# Mutating a nanobody against a helix-turn-helix protein

The target is a DNA-binding, helix-turn-helix domain protein from metagenomes, possibly a single domain of it: MTDEVKITRQRGGNHHPLSVRLFILEHLESVGEDYIASMHRAFKDALDRVALEKGRRRRYHKPRYHSFEVKVNMLAREGLVEFTGREEESDRHQFDNWPVKPLRRYYRLK

The starting nanobody is: QVQLQESGGGLVQAGGSLRLSCAASGNTFNILSMGWYRQAPGKEREFVAAIFYNGNTRYADSVKGRFTISRDNAKNTVYLQMNSLKPEDTAVYYCASNFGEYWGQGTQVTVSS

This is the structural model for those sequences.
């Protein structure tokens, strides 16, 4: 089996069907406002729910945080979501971050 | 592609109840919300109710307390329970996914005095 065939099968087998862009818009409509890490966790949970509903043995491959963050930033540049002005310091375990405390910046539909 | 099929419309007396159903088929994995809109003759189509992937719901002010939207995930079906119906609820009711990405053909609801 060639490398092209292996790559295609690997991507095709675990490639998730759920649009990240559509999810962000629908999620913010449903909850009002949220921060990126929370939306990312909700997206990953939604993927697991879709896999369960479809009877899949294997869970879908999930996007990394940065990839998800890029989508939120693109929607903001397009004027479809906006930063609400609300920020919170995260009390999360340091393992999640650099020595600088991460900030939770909340977004909503514009 | 997604197909939406409404059912459950009909004629009912004022004060009565009716339950609409909307079954989704096809490529349903990207359906993140489903909802109901209605259009009375000579009027613009208006939002009635929606249910989101996470179970949250929304209702138009005119139907709050009387209508209930629910979802059966196993059947890819949403329901609109309409209670305490009024003549002004008379309309063609349309099922829609993702705020109108896909539409059903509509089902007539007629509420007589």
């Amino acid at each position: 089996m060639t490398d092209e065939v292996k790559i295609t099968r690997q991507r095709g087998g675990n490639h998730h069907p759920l649009s990240v862009r559509l999810f962000i818009l629908e999620h913010l409509e449903s909850v009002g406002e949220d921060y990126i890490a929370s939306m990312h966790r909700a997206f990953k949970d939604a993927l697991d729910r879709v896999a369960l509903e479809k009877g899949r043995r294997r869970r879908y491959h999930k996007p990394r945080y940065h990839s998800f963050e890029v989508k939120v930033n693109m929607l903001a540049r397009e004027g479809l979501v906006e930063f609400t002005g609300r920020e919170e310091e995260s009390d999360r375990h340091q393992f999640d971050n650099w020595p600088v405390k991460p900030l939770r910046r909340y977004y909503r539909l514009k | 592609q997604v197909q939406l099929q409404e059912s459950g419309g009909g004629l009912v007396q004022a004060g009565g109840s009716l339950r609409l159903s909307c079954a989704a088929s096809g490529n349903t994995f990207n359906i993140l919300s489903m909802g109901w809109y209605r259009q009375a003759p000579g009027k613009e189509r208006e939002f009635v109710a929606a249910i989101f992937y996470n179970g949250n719901t929304r209702y138009a002010d005119s139907v709050k307390g009387r209508f209930t939207i629910s979802r059966d995930n196993a059947k890819n079906t949403v329901y609109l329970q309409m209670n305490s119906l009024k003549p002004e609820d008379t309309a063609v009711y349309y099922c829609a996914s993702n705020f109108g990405e896909y539409w059903g053909q509509g089902t007539q609801v007629t509420v007589s005095s």

The site centres on a target helix carrying Leu22, Phe23, Glu26, His27, Glu29 and Ser30. It is flanked by a loop with Pro17, Leu18 and Ser19 and by a helical stretch from Ala46 to Lys54. The nanobody approaches mainly with CDR1 and CDR2, while CDR3 reaches Glu29. Residues are numbered sequentially along each chain, not by an antibody scheme.

All structures and binding effects described here are computed predictions rather than measurements. Each step is built on, and compared with, the current lead, which at first is the starting nanobody.

## Step 1: Phe52Thr, Tyr53Met and Phe99Lys

Combining Phe52Thr and Tyr53Met in CDR2 with Phe99Lys in CDR3 gives a large predicted loss. In the lead, Phe52 lies against the target's Glu29 and Ser30, and Phe99 against Glu29. Tyr53 rests on the target's Phe23, His27 and Ala46 and hydrogen bonds to His27. With these rings gone, the nanobody cannot be placed reliably. The combination is dropped, and no single mutation can be blamed.

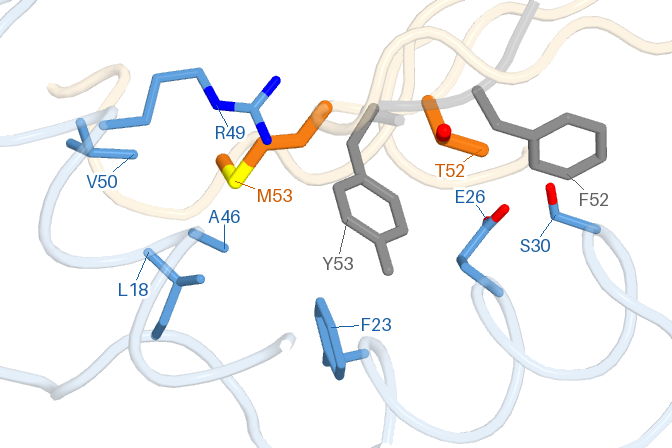
Tyr53Met and Phe52Thr near the target's Phe23, Glu26 and Ser30, with old side chains gray, new ones orange and target residues blue. Throughout, dashed lines are the polar contacts of just the one model drawn; the discussion ignores those that don't recur across predictions.

## Step 2: Phe29Thr, Asn54Ala and Arg58His

Phe29Thr in CDR1, with Asn54Ala and Arg58His in CDR2, also produces a large predicted loss. Phe29 touches the target's Pro17 and Lys54, Asn54 hydrogen bonds to Ser30, and Arg58 to the backbone of Glu29. Alanine has no side-chain hydrogen bond to offer and histidine lacks arginine's reach, so the grip on the helix end may weaken. The variant has no dependable binding mode in which to check this, and the lead stays.

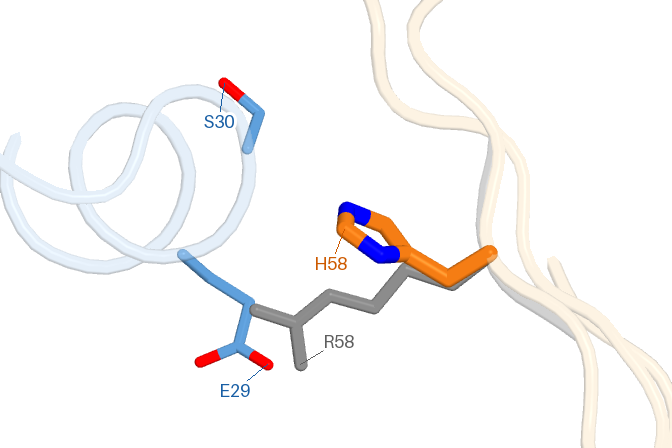
Arg58His beside the target's Glu29 and Ser30, with the variant laid onto the earlier design's pose.

## Step 3: Asn30Pro, Leu32Gly and Tyr53Trp

Asn30Pro and Leu32Gly in CDR1, together with Tyr53Trp, bring a large predicted loss. Asn30 hydrogen bonds to the backbone of the target's Pro17 and Ser19, while Leu32 nestles among Leu18, Leu22, Phe23 and Glu26. Proline cannot donate those bonds, glycine would leave the largely hydrophobic patch uncovered, and tryptophan is bulkier than tyrosine. Any of these could explain why no convincing complex emerges. None is kept.

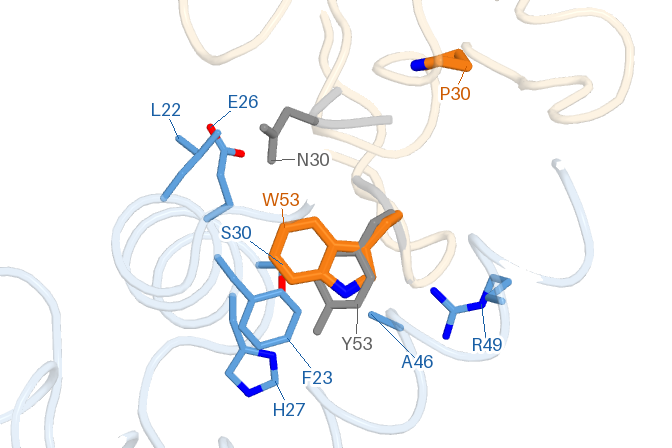
Tyr53Trp and Asn30Pro near the target's Leu22, Phe23 and His27, with the variant laid onto the earlier design's pose.

## Step 4: Tyr53Lys

Tyr53Lys alone is enough for a large predicted loss. The binder's position on the target becomes uncertain, so there are no new contacts to interpret. A flexible, charged chain is presumably a poor substitute for a flat ring that covers the target's Phe23 and Ala46 while bonding to His27. Tyr53 remains.

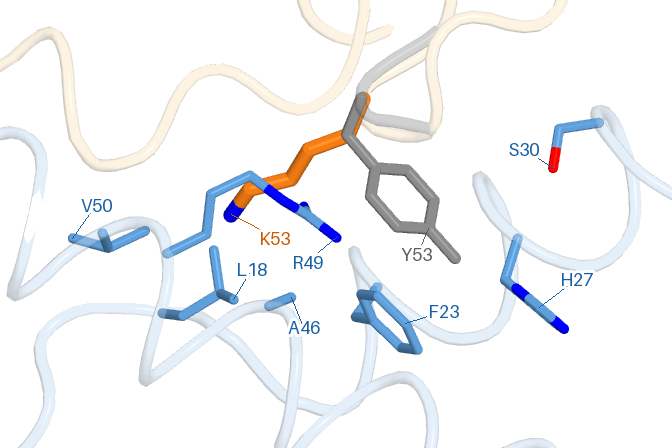
Tyr53Lys near the target's Phe23, His27 and Ala46, with the variant laid onto the earlier design's pose.

## Step 5: Phe29Pro, Asn56Tyr and Arg58Lys

Phe29Pro, with Asn56Tyr and Arg58Lys in CDR2, yields a predicted gain. Pro29 keeps contact with the target's Lys54 but leaves Pro17. Tyr56 trades asparagine's hydrogen bond to the Ser30 backbone for a ring lying over Ser30 and Val31. Lys58 preserves the bond to the Glu29 backbone and adds a salt bridge to its side chain.

The nanobody also settles a little differently, bringing Phe99 against the target's Leu25 and costing Asn30 its bond to Ser19. The salt bridge is a plausible contributor, but this step cannot divide the credit. All three mutations enter the current lead.

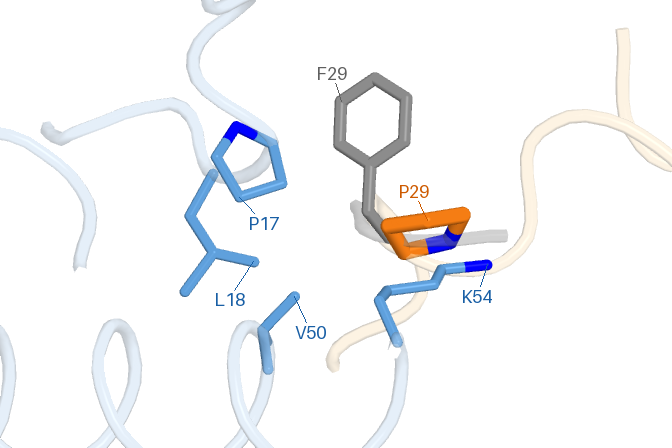
Phe29Pro with the target's Pro17, Leu18, Val50 and Lys54.

## Step 6: Asn30Leu, Ser33Thr and Tyr53Pro

A large predicted loss follows Asn30Leu and Ser33Thr in CDR1 combined with Tyr53Pro. Asn30 now only grazes the target's Pro17 and Leu18, but Ser33 hydrogen bonds to Glu26, and Tyr53 still engages Phe23 and His27. The variant finds no trustworthy placement and is discarded. Losing the tyrosine could suffice, given step 4, so we learn little about the other two positions.

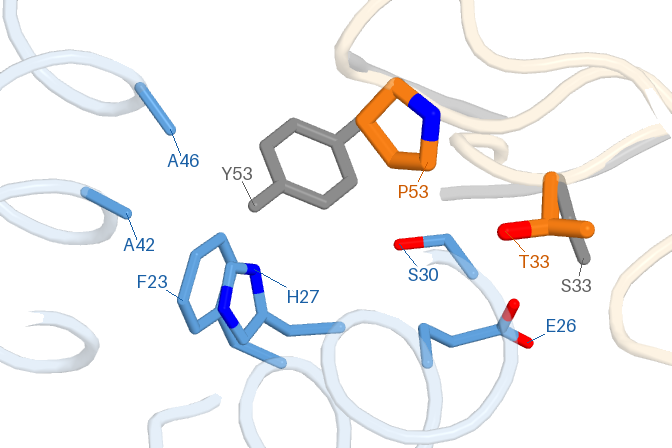
Tyr53Pro and Ser33Thr near the target's Phe23, Glu26 and His27, with the variant laid onto the earlier design's pose.

## Step 7: Tyr53Val

With Tyr53Val, the predicted loss is again large, and the complex is too uncertain to read. Valine is hydrophobic, but it is short and cannot hydrogen bond to the target's His27. Nonpolar character alone seems insufficient beside Phe23, so the lead keeps its tyrosine.

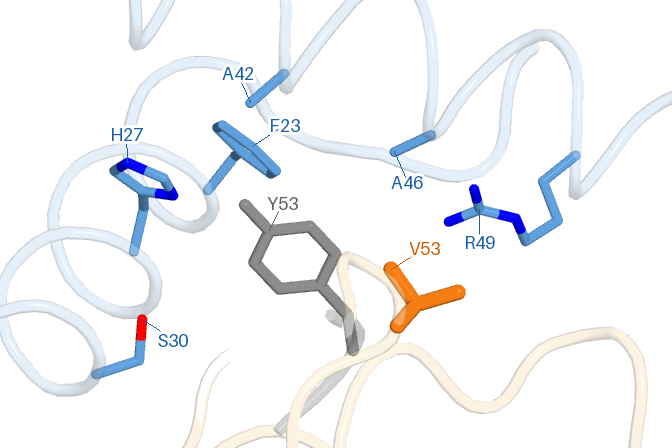
Tyr53Val with the target's Phe23, His27, Ala42 and Ala46.

## Step 8: Asn98Arg

Asn98Arg in CDR3 results in a predicted loss. Asn98 sits against the target's Leu22, whereas arginine extends to Glu29 and forms a salt bridge. That bridge may be worth little when the binder's Lys58 already pairs with Glu29, and it comes at the price of the Leu22 contact. Asn98 is retained.

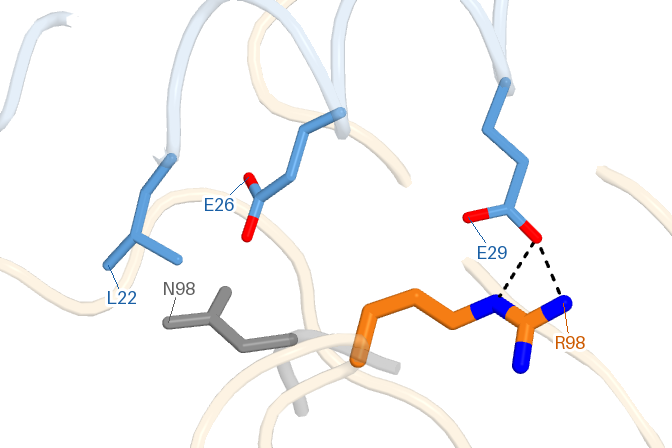
Asn98Arg with the target's Leu22, Glu26 and Glu29.

## Step 9: Tyr53Phe

Tyr53Phe causes a large predicted loss. The mutation removes only a hydroxyl, yet the ring leaves the target's Phe23 and His27 for Ala46, Arg49 and Val50, with a backbone hydrogen bond to Arg49. This suggests that the hydroxyl's bond to His27 holds the ring in place, which also fits the losses with lysine and valine. The lead is unchanged.

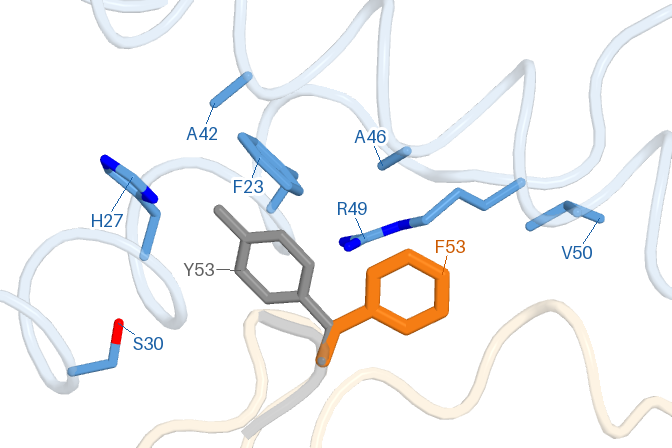
Tyr53Phe with the target's Phe23, His27, Ala46, Arg49 and Val50.

## Step 10: Tyr56Asn

The reversion Tyr56Asn leaves predicted binding about level. The ring's contacts with the target's Ser30 and Val31 give way to the original hydrogen bond with the Ser30 backbone. Either interaction appears to serve, so the gain in step 5 probably owed more to position 29, position 58 or both. Tyr56 stays in the lead.

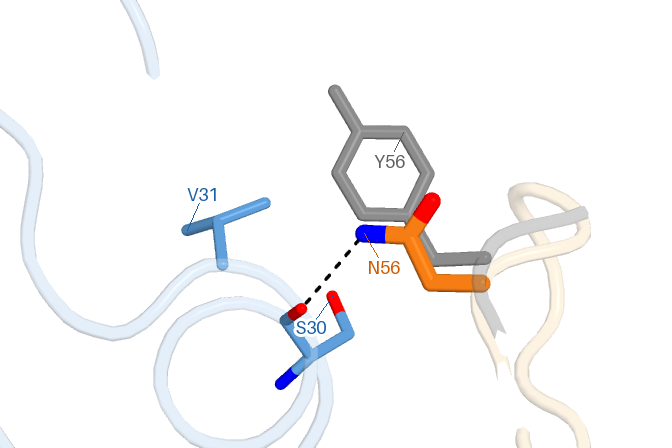
Tyr56Asn beside the target's Ser30 and Val31.

## Step 11: Asn30Val

Asn30Val makes no appreciable difference to predicted binding. Where asparagine brushes the target's Pro17 and Leu18, valine sits firmly against both and reaches Val50. Meanwhile the binder's Pro29 loses touch with the target's Lys54, and the two effects may cancel. Valine is not carried forward.

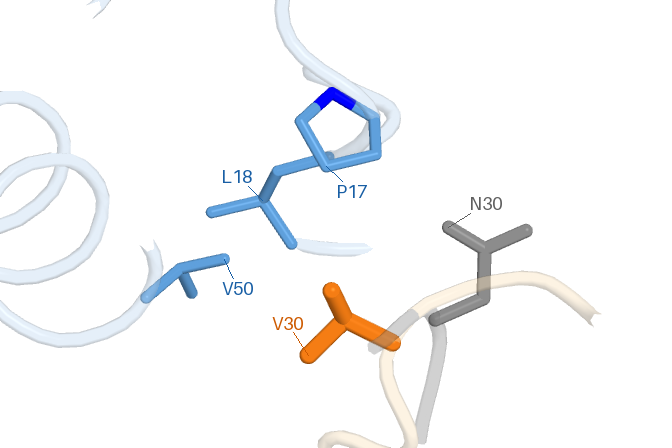
Asn30Val among the target's Pro17, Leu18 and Val50.

## Step 12: Pro29Ser

Pro29Ser delivers a predicted gain. Proline leans on the target's Lys54, while serine lies against Pro17. Next door, Asn30 recovers its hydrogen bond to the Ser19 backbone, although Phe99 lets go of Leu25. Freed from proline's constrained backbone, CDR1 may fit the target's loop better. This variant becomes the current lead.

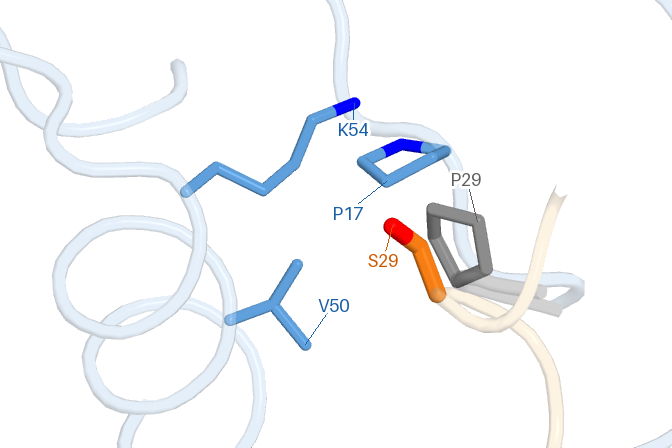
Pro29Ser with the target's Pro17, Val50 and Lys54.

## Step 13: Ser29Ile, Lys58Ala and Asn98Thr

Together, Ser29Ile, Lys58Ala and Asn98Thr incur a large predicted loss. The nanobody docks in another orientation. Ile29 has no consistent partner, and Ala58 lies by the target's Arg49 and Glu53, without lysine's bonds to Glu29. Thr98 hydrogen bonds to the target's Arg59, whereas Asn98 lightly touched Leu22 and Glu26. Losing the Lys58 anchor could explain the move, but the mutations are not separated, and all are dropped.

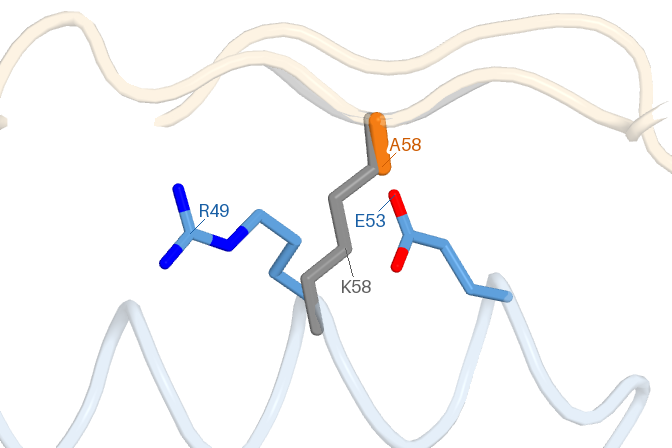
Lys58Ala near the target's Arg49 and Glu53, with the old binder laid onto the new pose.

## Step 14: Phe99Trp

For Phe99Trp, the result is a predicted loss. Phe99 lies against the target's Glu26 and Glu29, and tryptophan keeps the Glu29 contact while hydrogen bonding to Glu26. These contacts do not explain the loss, though the larger ring may be harder to accommodate. The lead keeps Phe99.

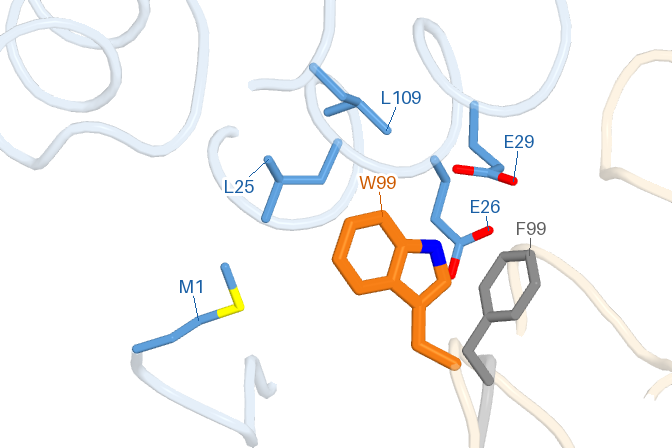
Phe99Trp with the target's Leu25, Glu26 and Glu29.

## Step 15: Phe99Arg

Phe99Arg comes out as a predicted gain. Arginine preserves the contacts with the target's Glu26 and Glu29 and forms salt bridges to both. A positive group likely suits this acidic face better than either neutral ring. Lysine here was part of the loss in step 1, but with Phe52 and Tyr53 also replaced, that step says little about charge. Arg99 joins the current lead.

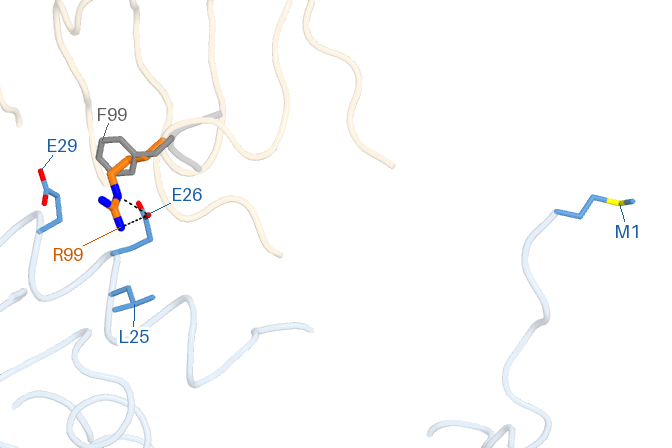
Phe99Arg with the target's Leu25, Glu26 and Glu29.

## Step 16: Phe52Lys

Phe52Lys leads to a large predicted loss. The ring against the target's Glu29 and Ser30 is replaced by a lysine that forms salt bridges with Glu26 and Glu29. Elsewhere, Leu32 picks up Leu18 and Arg99 picks up Leu22, but Asn30 loses its Ser19 bond, Leu32 leaves Glu26, and Tyr53 no longer lies against His27. The glutamates already have positive partners, so another probably adds little, while the ring may have been supporting its neighbours. Phe52 stays.

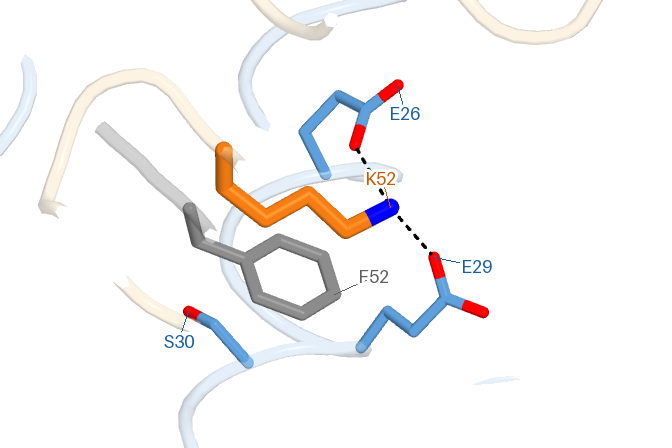
Phe52Lys with the target's Glu26, Glu29 and Ser30.

## The final design

The best design overall is the lead from step 15: QVQLQESGGGLVQAGGSLRLSCAASGNTSNILSMGWYRQAPGKEREFVAAIFYNGYTKYADSVKGRFTISRDNAKNTVYLQMNSLKPEDTAVYYCASNRGEYWGQGTQVTVSS

It differs from the start by Phe29Ser, Asn56Tyr, Arg58Lys and Phe99Arg, which together give a large predicted gain and a confidently modelled interface. In this model, Ser29 also hydrogen bonds to the target's Lys54. The framework residue Lys75 forms a salt bridge with the target's Glu53, though it sits near the like charge of Arg49.

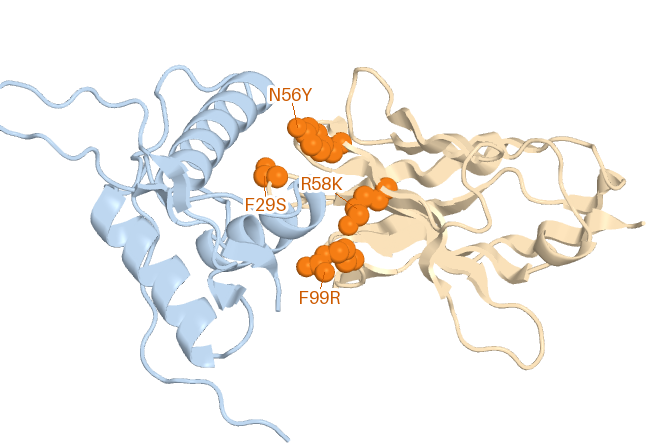
The whole final complex, with the target pale blue, the binder pale orange and the side chains that differ from the start as orange spheres.

## What this target wants from a binder

The predictions favor aromatic rings at the centre of CDR2. Tyr53 covers the target's Phe23 and hydrogen bonds to His27, and even phenylalanine cannot stand in for it. Phe52 beside it is preferred over lysine.

The target's Glu26 and Glu29 favor well-placed positive charge, most clearly Arg99 and probably Lys58. In CDR1, serine is preferred to proline at position 29, alongside Asn30 bonding to the target's loop. Leu32 against Leu22 and Phe23, Ser33 bonded to Glu26 and Asn54 bonded to Ser30 complete the modelled interface, though none was mutated alone. There is some latitude for valine at position 30 and asparagine at 56.

The predictions argue against replacing Tyr53, enlarging position 99 to tryptophan, or adding positive charge at 52 or 98, where new salt bridges come at the expense of existing contacts.